Designing a helical minibinder against a cupin from Ignavibacteriota

The chemical problem at this site is a surface of strands and loops where acidic, basic and hydrophobic side chains sit close together. A binder has to cover the nonpolar patches without burying an unpaired charge or crowding like charges together. The target is a cupin from Ignavibacteriota, possibly a single domain of the full protein, and the binder has 90 residues.

Target sequence: MYKVINVNNRIENGLEKEVKVLFENSRAEIALLTLRKNKTLVSHEVNVPIVIQCIAGIGELIIENGIEKKKLSLLPRTIIALEANVLHSIVSKPSVSLLLLKLSNAK

Starting binder: HNLTPRERFYIEVAEQFLSGLKPYFEKIGDNLAEEFREAFEELLEEGGTKADFTDLLTEYAERMVEKLSPDDRERFQDKFDRIMDRFFNF

Predicted complex (target, then binder):
Amino acid sequence: MYKVINVNNRIENGLEKEVKVLFENSRAEIALLTLRKNKTLVSHEVNVPIVIQCIAGIGELIIENGIEKKKLSLLPRTIIALEANVLHSIVSKPSVSLLLLKLSNAK
Amino acid sequence: HNLTPRERFYIEVAEQFLSGLKPYFEKIGDNLAEEFREAFEELLEEGGTKADFTDLLTEYAERMVEKLSPDDRERFQDKFDRIMDRFFNF
Repeated sequence: MYKVINVNNRIENGLEKEVKVLFENSRAEIALLTLRKNKTLVSHEVNVPIVIQCIAGIGELIIENGIEKKKLSLLPRTIIALEANVLHSIVSKPSVSLLLLKLSNAK
Repeated sequence: HNLTPRERFYIEVAEQFLSGLKPYFEKIGDNLAEEFREAFEELLEEGGTKADFTDLLTEYAERMVEKLSPDDRERFQDKFDRIMDRFFNF
């Protein structure tokens, strides 16, 4: 079986941080995150690998290793794959829309 | 009545939304808290998905932001973001 999901390639008005769950099952979650007005998603980590694909707008992914920060541009079609437990934050500049995929072990 | 863990979680989030944002519901009026509660209960009875519940919360948050003063909007969105973080960990 399959599911088709169509995402908007434009950023329209809305909340400063907008989350839309697109798909979930025991092994995967797909979400669309939109940040507006230079909003920051504060630094955190996830215990599974994630994939971030920029769909629209401009932002920055910040990876922290305790001593230094690595800044990666988020532009349309940019894909960033993060290993588990990598500290990261996201800043919109001024708005960015990201497709997020989280893969976990089924239990 | 025997609620699943998933149903208990959604109920807890809805109560956090209603109680944690109560001052904003009161400032707006317009019966929004009662409308939300009715829509939430219907969705719970229908076996709504995570996507359905997050869409419902987002819909009401958007309607509330449109009616709040600029000063209240920022504080409201910060509180709403903490609620949505319970669903979203990327």

The binder meets the target mainly through helices 3 and 4 and its C-terminal tail. All structures and binding changes here come from computational prediction, not measurement. Each variant is built on the running best and compared with it, beginning with the starting binder.

1. The predicted outcome of A61->L/F90->V is a strongly destabilized complex. No reliable pose emerges, so there are no new contacts to read. In the starting binder, A61 on helix 3 only grazes target L15, while the terminal F90 nestles against target E29, A31, L100, L101 and K102. Valine may be too small for that pocket, or leucine may crowd position 61. Neither mutation is kept.

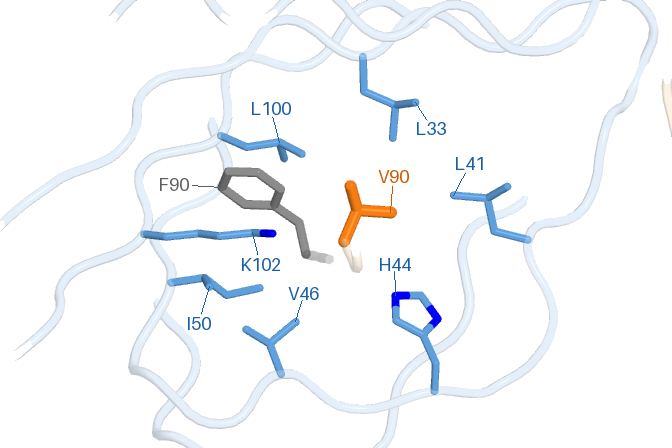
F90->V near target L33, L41, H44, L100 and K102, with the old side chain gray, the new one orange and target residues blue. Throughout, dashed lines are the polar contacts of just the one model drawn; the text follows the consensus of the predictions, so the two can differ.

2. Following E62->I/M84->Y, the binder is predicted to bind more weakly. On helix 3, I62 keeps the contact with target L15 and removes an acid from beside target E18. On helix 4, Y84 packs on target V19 and hydrogen bonds to its backbone, where methionine hardly reached. However, binder F88 loses target V19 and A31, and binder R6 loses its salt bridge to target E24. The tyrosine may disturb neighboring packing, and the pair is dropped.

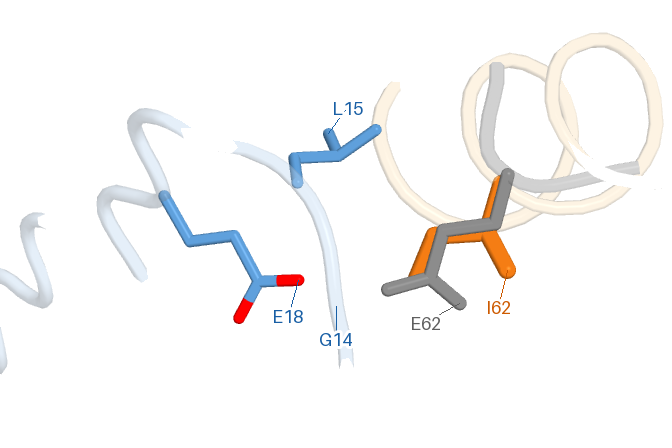
E62->I beside target G14, L15 and E18.

3. The modelled effect of F80->T/F88->Y on binding is negative. F80 on helix 4 lies against target L15, a contact the shorter, more polar threonine cannot hold. In the tail, Y88 keeps target V19 but loses A31. Both mutations give up hydrophobic contact, which plausibly explains the decline, and both phenylalanines stay.

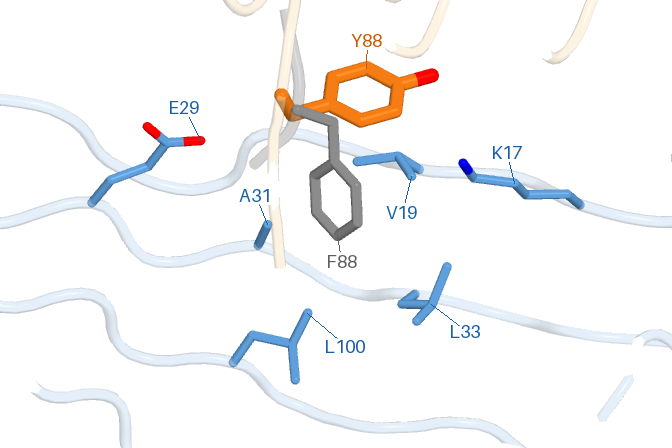
F88->Y among target K17, V19, A31, L33 and L100.

4. Here R6->F/K50->I sharply lowers predicted binding. F6 on helix 1 makes no lasting contact, where arginine paired with target E24. On helix 3, K50 lays its carbon chain across target V21 and E24 and pairs its charge with target E29, whereas isoleucine retains only the E24 packing. Stripping positive charge from this acidic patch is the likely cost, so the running best stands.

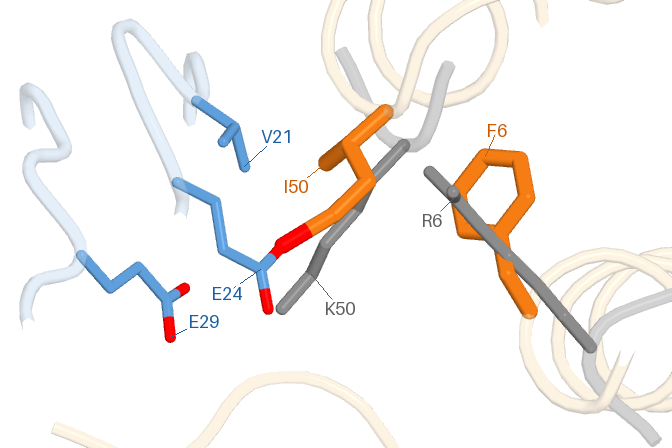
K50->I and R6->F with target V21, E24 and E29.

5. The computed outcome of T54->F/F88->V is a much less stable complex. F54 on helix 3 covers target V19 and V21, where threonine only brushed V21, and V88 keeps V19 but loses target A31. The whole pose shifts: the binder's tail lets go of target E29, A31 and the hydrogen bond to K102, and like charges move closer together. The new ring may be wedging the binder out of position. The variant is set aside.

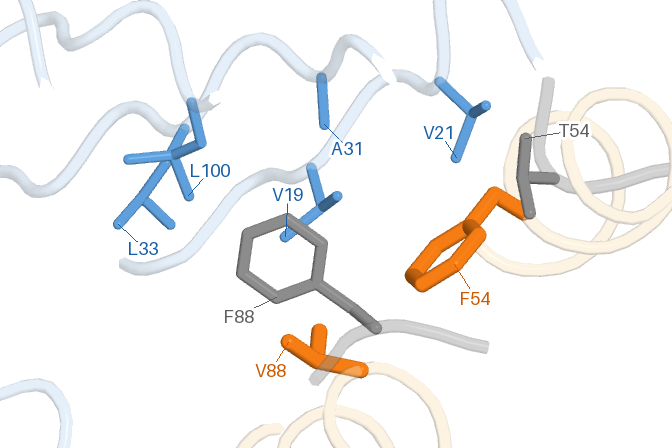
F88->V and T54->F near target V19, V21, A31 and L100.

6. Following E62->R/N89->P, the binder is expected to bind more strongly. R62 still packs on target L15, but now forms a salt bridge with target E18 in place of a likely repulsion. P89 preserves the backbone hydrogen bond to target K102 and may stiffen the tail, while binder F90 picks up target V19. The gain comes despite losing the binder's R6 salt bridge and F88 packing, so those contacts appear dispensable here. Neither mutation can take sole credit, and together they become the running best.

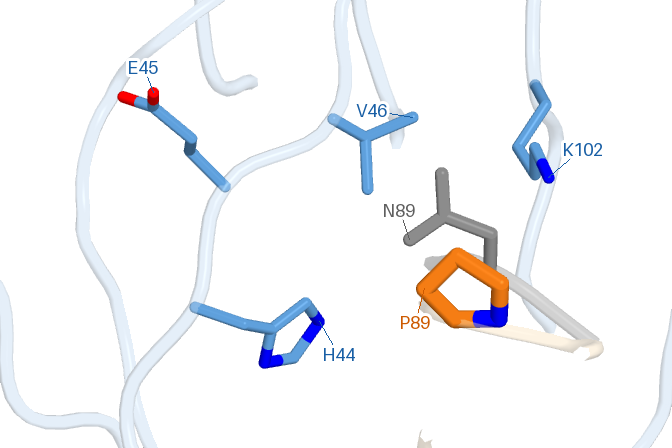
N89->P beside target H44, E45, V46 and K102.

7. The predicted effect of A51->D/R62->I on binding is strongly negative. The variant has no dependable pose. A51 on helix 3 rests on target V21, an awkward place for a carboxylate that would have to shed water, and isoleucine cannot replace the salt bridge from R62 to target E18. Either could contribute, and neither is carried forward.

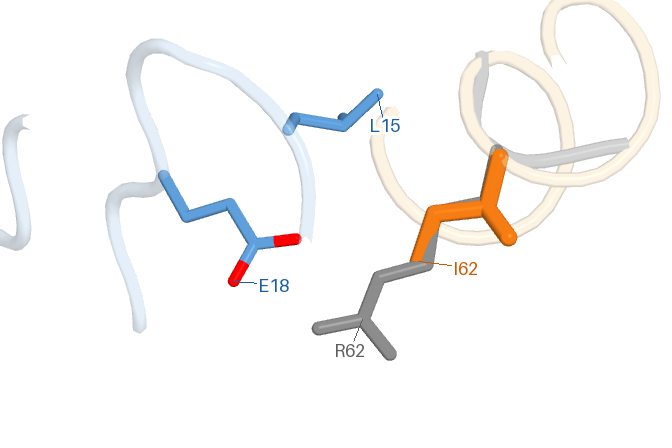
R62->I with target L15 and E18, the variant overlaid on the earlier design's pose.

8. Here D55->H/D78->G lowers modelled binding. D55 on helix 3 pairs with target K20, and D78 on helix 4 with target K39. Neither replacement holds a contact, and glycine may also loosen the helix. Removing an acid from near target E16 and gaining packing between binder T54 and target V21 apparently do not compensate. Both aspartates remain.

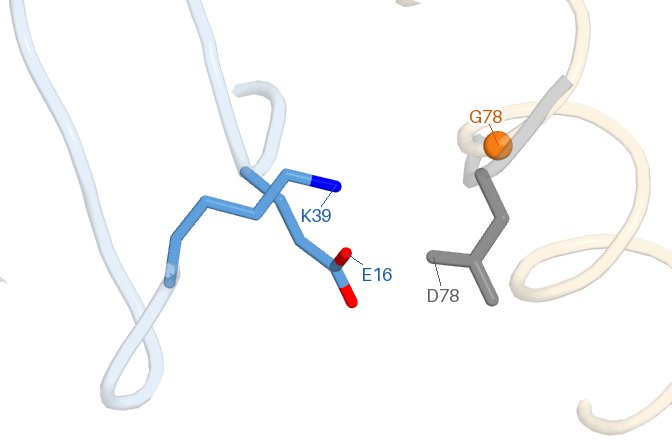
D78->G near target E16 and K39.

9. The predicted outcome of Q77->R/F90->L is a complex of about the same stability. On helix 4, R77 trades glutamine's hydrogen bond to the target E16 backbone, and its L15 contact, for a salt bridge with E16. L90 keeps target V19 but moves toward L33 and L41, giving up phenylalanine's other packing and its backbone hydrogen bonds to target H44 and H88. The pocket seems to accept another sizeable hydrophobe, though gains and losses may be cancelling. The running best is unchanged.

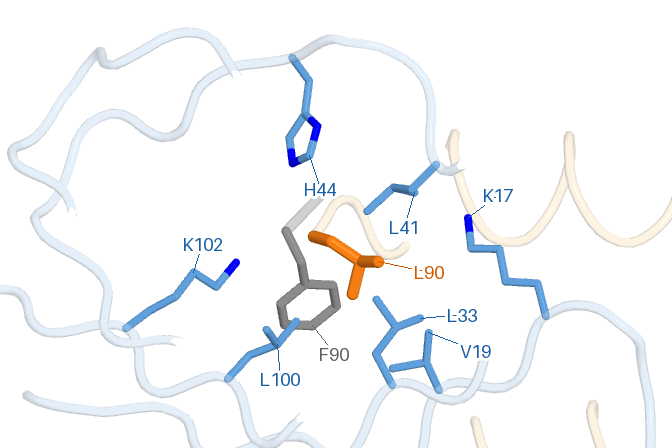
F90->L among target V19, L33, L41, H44 and L100.

10. Following T58->E/M84->Q, the binder is predicted to bind far more weakly. E58 on helix 3 keeps threonine's packing on target E18 and adds packing and a backbone hydrogen bond at target V19. Q84 reaches the target K17 backbone, where methionine had no stable contact. Meanwhile, binder F90 loses target E29 and A31. The new bonds may not repay the cost of burying polar groups, particularly an acid beside target E18. The pair is discarded.

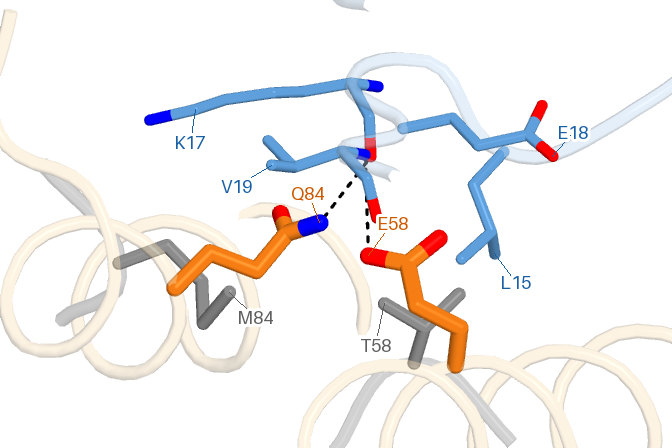
T58->E and M84->Q along target L15, K17, E18 and V19.

11. The computed effect of D81->A/D85->N on binding is negative. Both positions lie on helix 4 and face target lysines. A81 still touches target K17 but loses the salt bridge to target K39, while N85 turns a salt bridge with K17 into a hydrogen bond. This basic patch seems to favor negative charge, even with target E16 nearby, and the aspartates are retained.

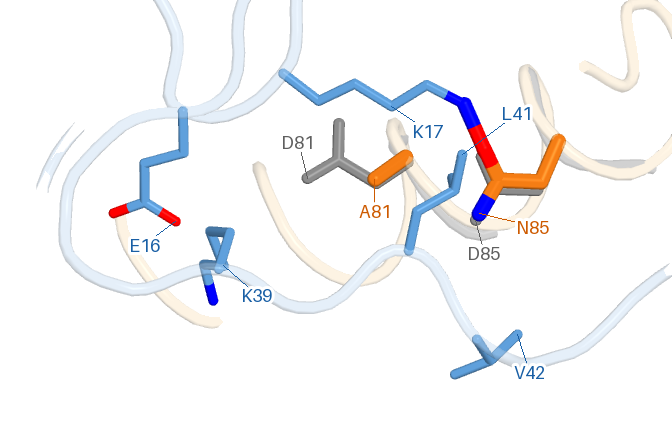
D81->A and D85->N with target E16, K17, K39 and L41.

12. Here Q77->N/D81->Q greatly lowers predicted binding. The binder finds no convincing placement. Asparagine may be too short to reproduce the hydrogen bond from Q77 to the target E16 backbone, and glutamine lacks the charge that pairs D81 with target K39. Without a pose these remain inferences, and the running best stays.

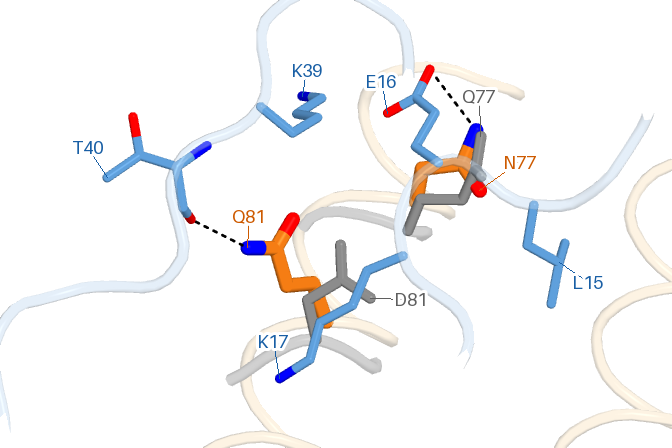
D81->Q and Q77->N near target L15, E16, K17 and K39.

13. The modelled outcome of T54->R/D85->S is a heavily destabilized complex. R54 packs on target V19 without finding a charge partner, and S85 offers target K17 a hydrogen bond instead of a salt bridge. Binder K50 also loses its packing on target V21 and E24, and binder P89 its bond to target K102. As with phenylalanine, a large residue at 54 accompanies lost contacts elsewhere, suggesting limited room. Neither mutation is adopted.

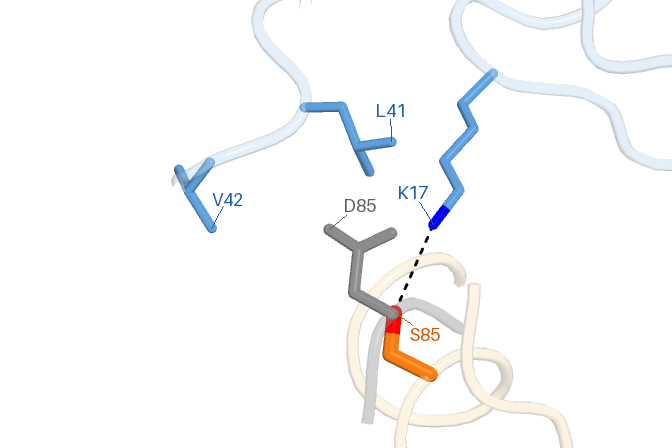
D85->S beside target K17, L41 and V42.

14. Following R62->W/D85->M, the binder is expected to bind about as strongly as before. The salt bridges to target E18 and K17 both disappear. In exchange, W62 spreads over target N13, G14 and L15, and M85 reaches target L41 and H44. Binder A61 also takes up contact with L15 as binder V65 loses it. New packing seems able to offset the lost charge pairs, but with no clear gain the running best holds.

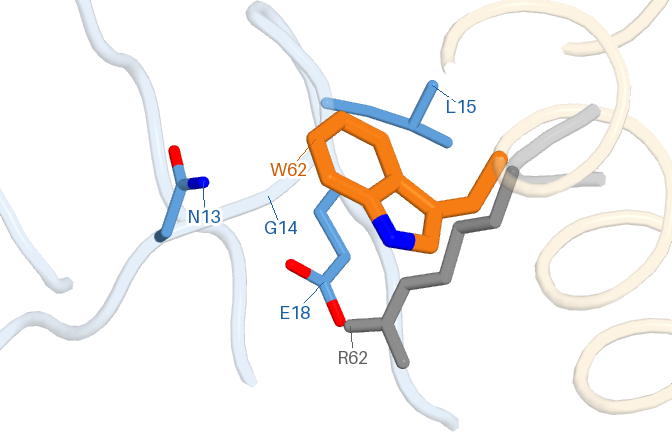
R62->W against target N13, G14, L15 and E18.

15. The predicted effect of V65->A/F90->M on binding is roughly neutral. A65 on helix 3 all but loses valine's contact with target L15. M90 packs on target V19, L33, L41 and L100, and its backbone bonds to target K102 instead of H44 and H88. This again suggests an adaptable pocket, and a modest role for binder V65. The variant is not carried forward.

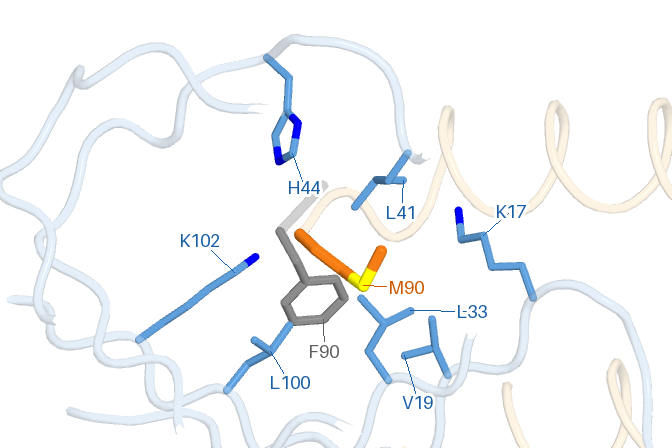
F90->M among target V19, L33, L41, L100 and K102.

16. Here Q77->G/D81->N steeply lowers computed binding. No trustworthy pose is found. Glycine removes the side chain that holds target E16 and may weaken helix 4, while asparagine keeps aspartate's shape but not its charge for target K39. This echoes variant 12, again without separating the two positions, and the mutations are dropped.

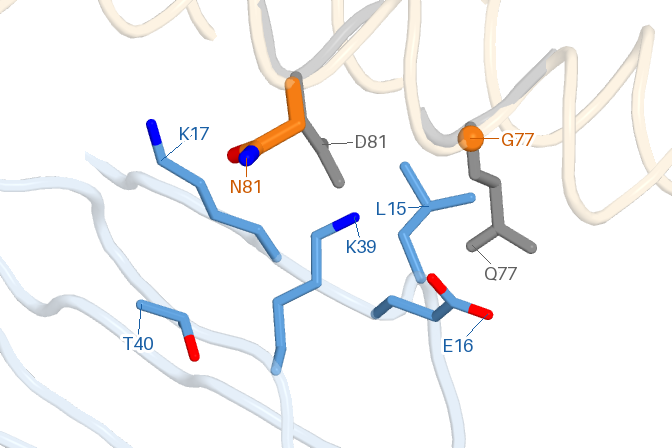
D81->N and Q77->G near target E16, K17 and K39, the variant overlaid on the earlier design's pose.

17. The predicted outcome of F53->L/F90->Y is a more stable complex. Y90 preserves phenylalanine's packing and its backbone bonds to target H44 and H88, and adds a hydrogen bond to target E29, a natural partner for a hydroxyl. Position 53 on helix 3 has no lasting target contact as either residue. Nearby, though, binder K50 gains a backbone hydrogen bond with target E24, and binder T54 packs on target V21 and bonds to its backbone, while binder Q77 loses target L15. Leucine may let the helix settle, so credit cannot go to tyrosine alone. This becomes the running best.

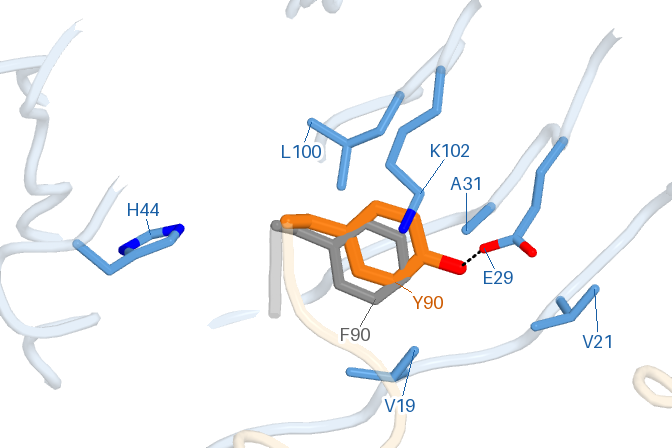
F90->Y with target V19, E29, A31, H44, L100 and K102.

The overall best is variant 17, which carries F53->L/E62->R/N89->P/F90->Y. It has a confidently modelled interface and is predicted to bind far better than the starting binder.

Final binder: HNLTPRERFYIEVAEQFLSGLKPYFEKIGDNLAEEFREAFEELLEEGGTKADLTDLLTEYARRMVEKLSPDDRERFQDKFDRIMDRFFPY

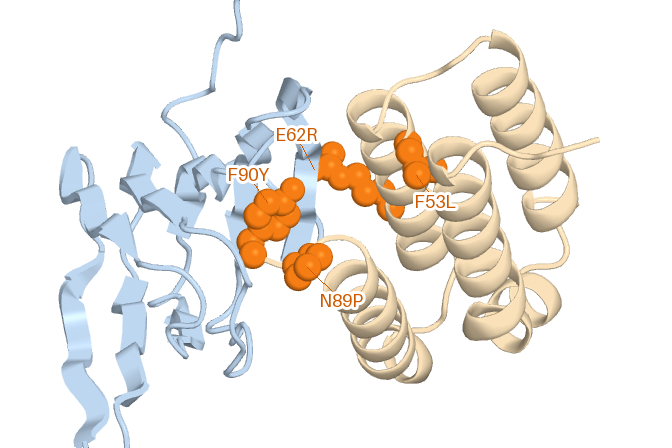
The whole final complex, with the target pale blue, the binder pale orange and side chains that differ from the start as orange spheres.

So what does this target want? Since the mutations come in pairs, each preference is an inference. The predictions favor a sizeable hydrophobe at binder position 90, in the pocket around target V19, A31 and L100. The best design uses tyrosine, which also bonds to target E29, preceded by proline at 89. On helix 3, they favor lysine at 50 for target E24 and E29, small residues at 51 and 54 against target V21, and arginine at 62 for target L15 and E18. Aspartates at binder positions 55, 78, 81 and 85 match target K20, K39 and K17. On helix 4, position 77 seems to need a long polar side chain for target E16, and position 80 a large hydrophobe for target L15.

The predictions disfavor bulk at binder position 54, acids at 51 or 58, polar replacements for M84, and shortening 77 while neutralizing 81. Avoid giving up a salt bridge unless substantial packing replaces it, as with tryptophan at 62 and methionine at 85. Judge any new contact by what happens across the rest of the interface as well.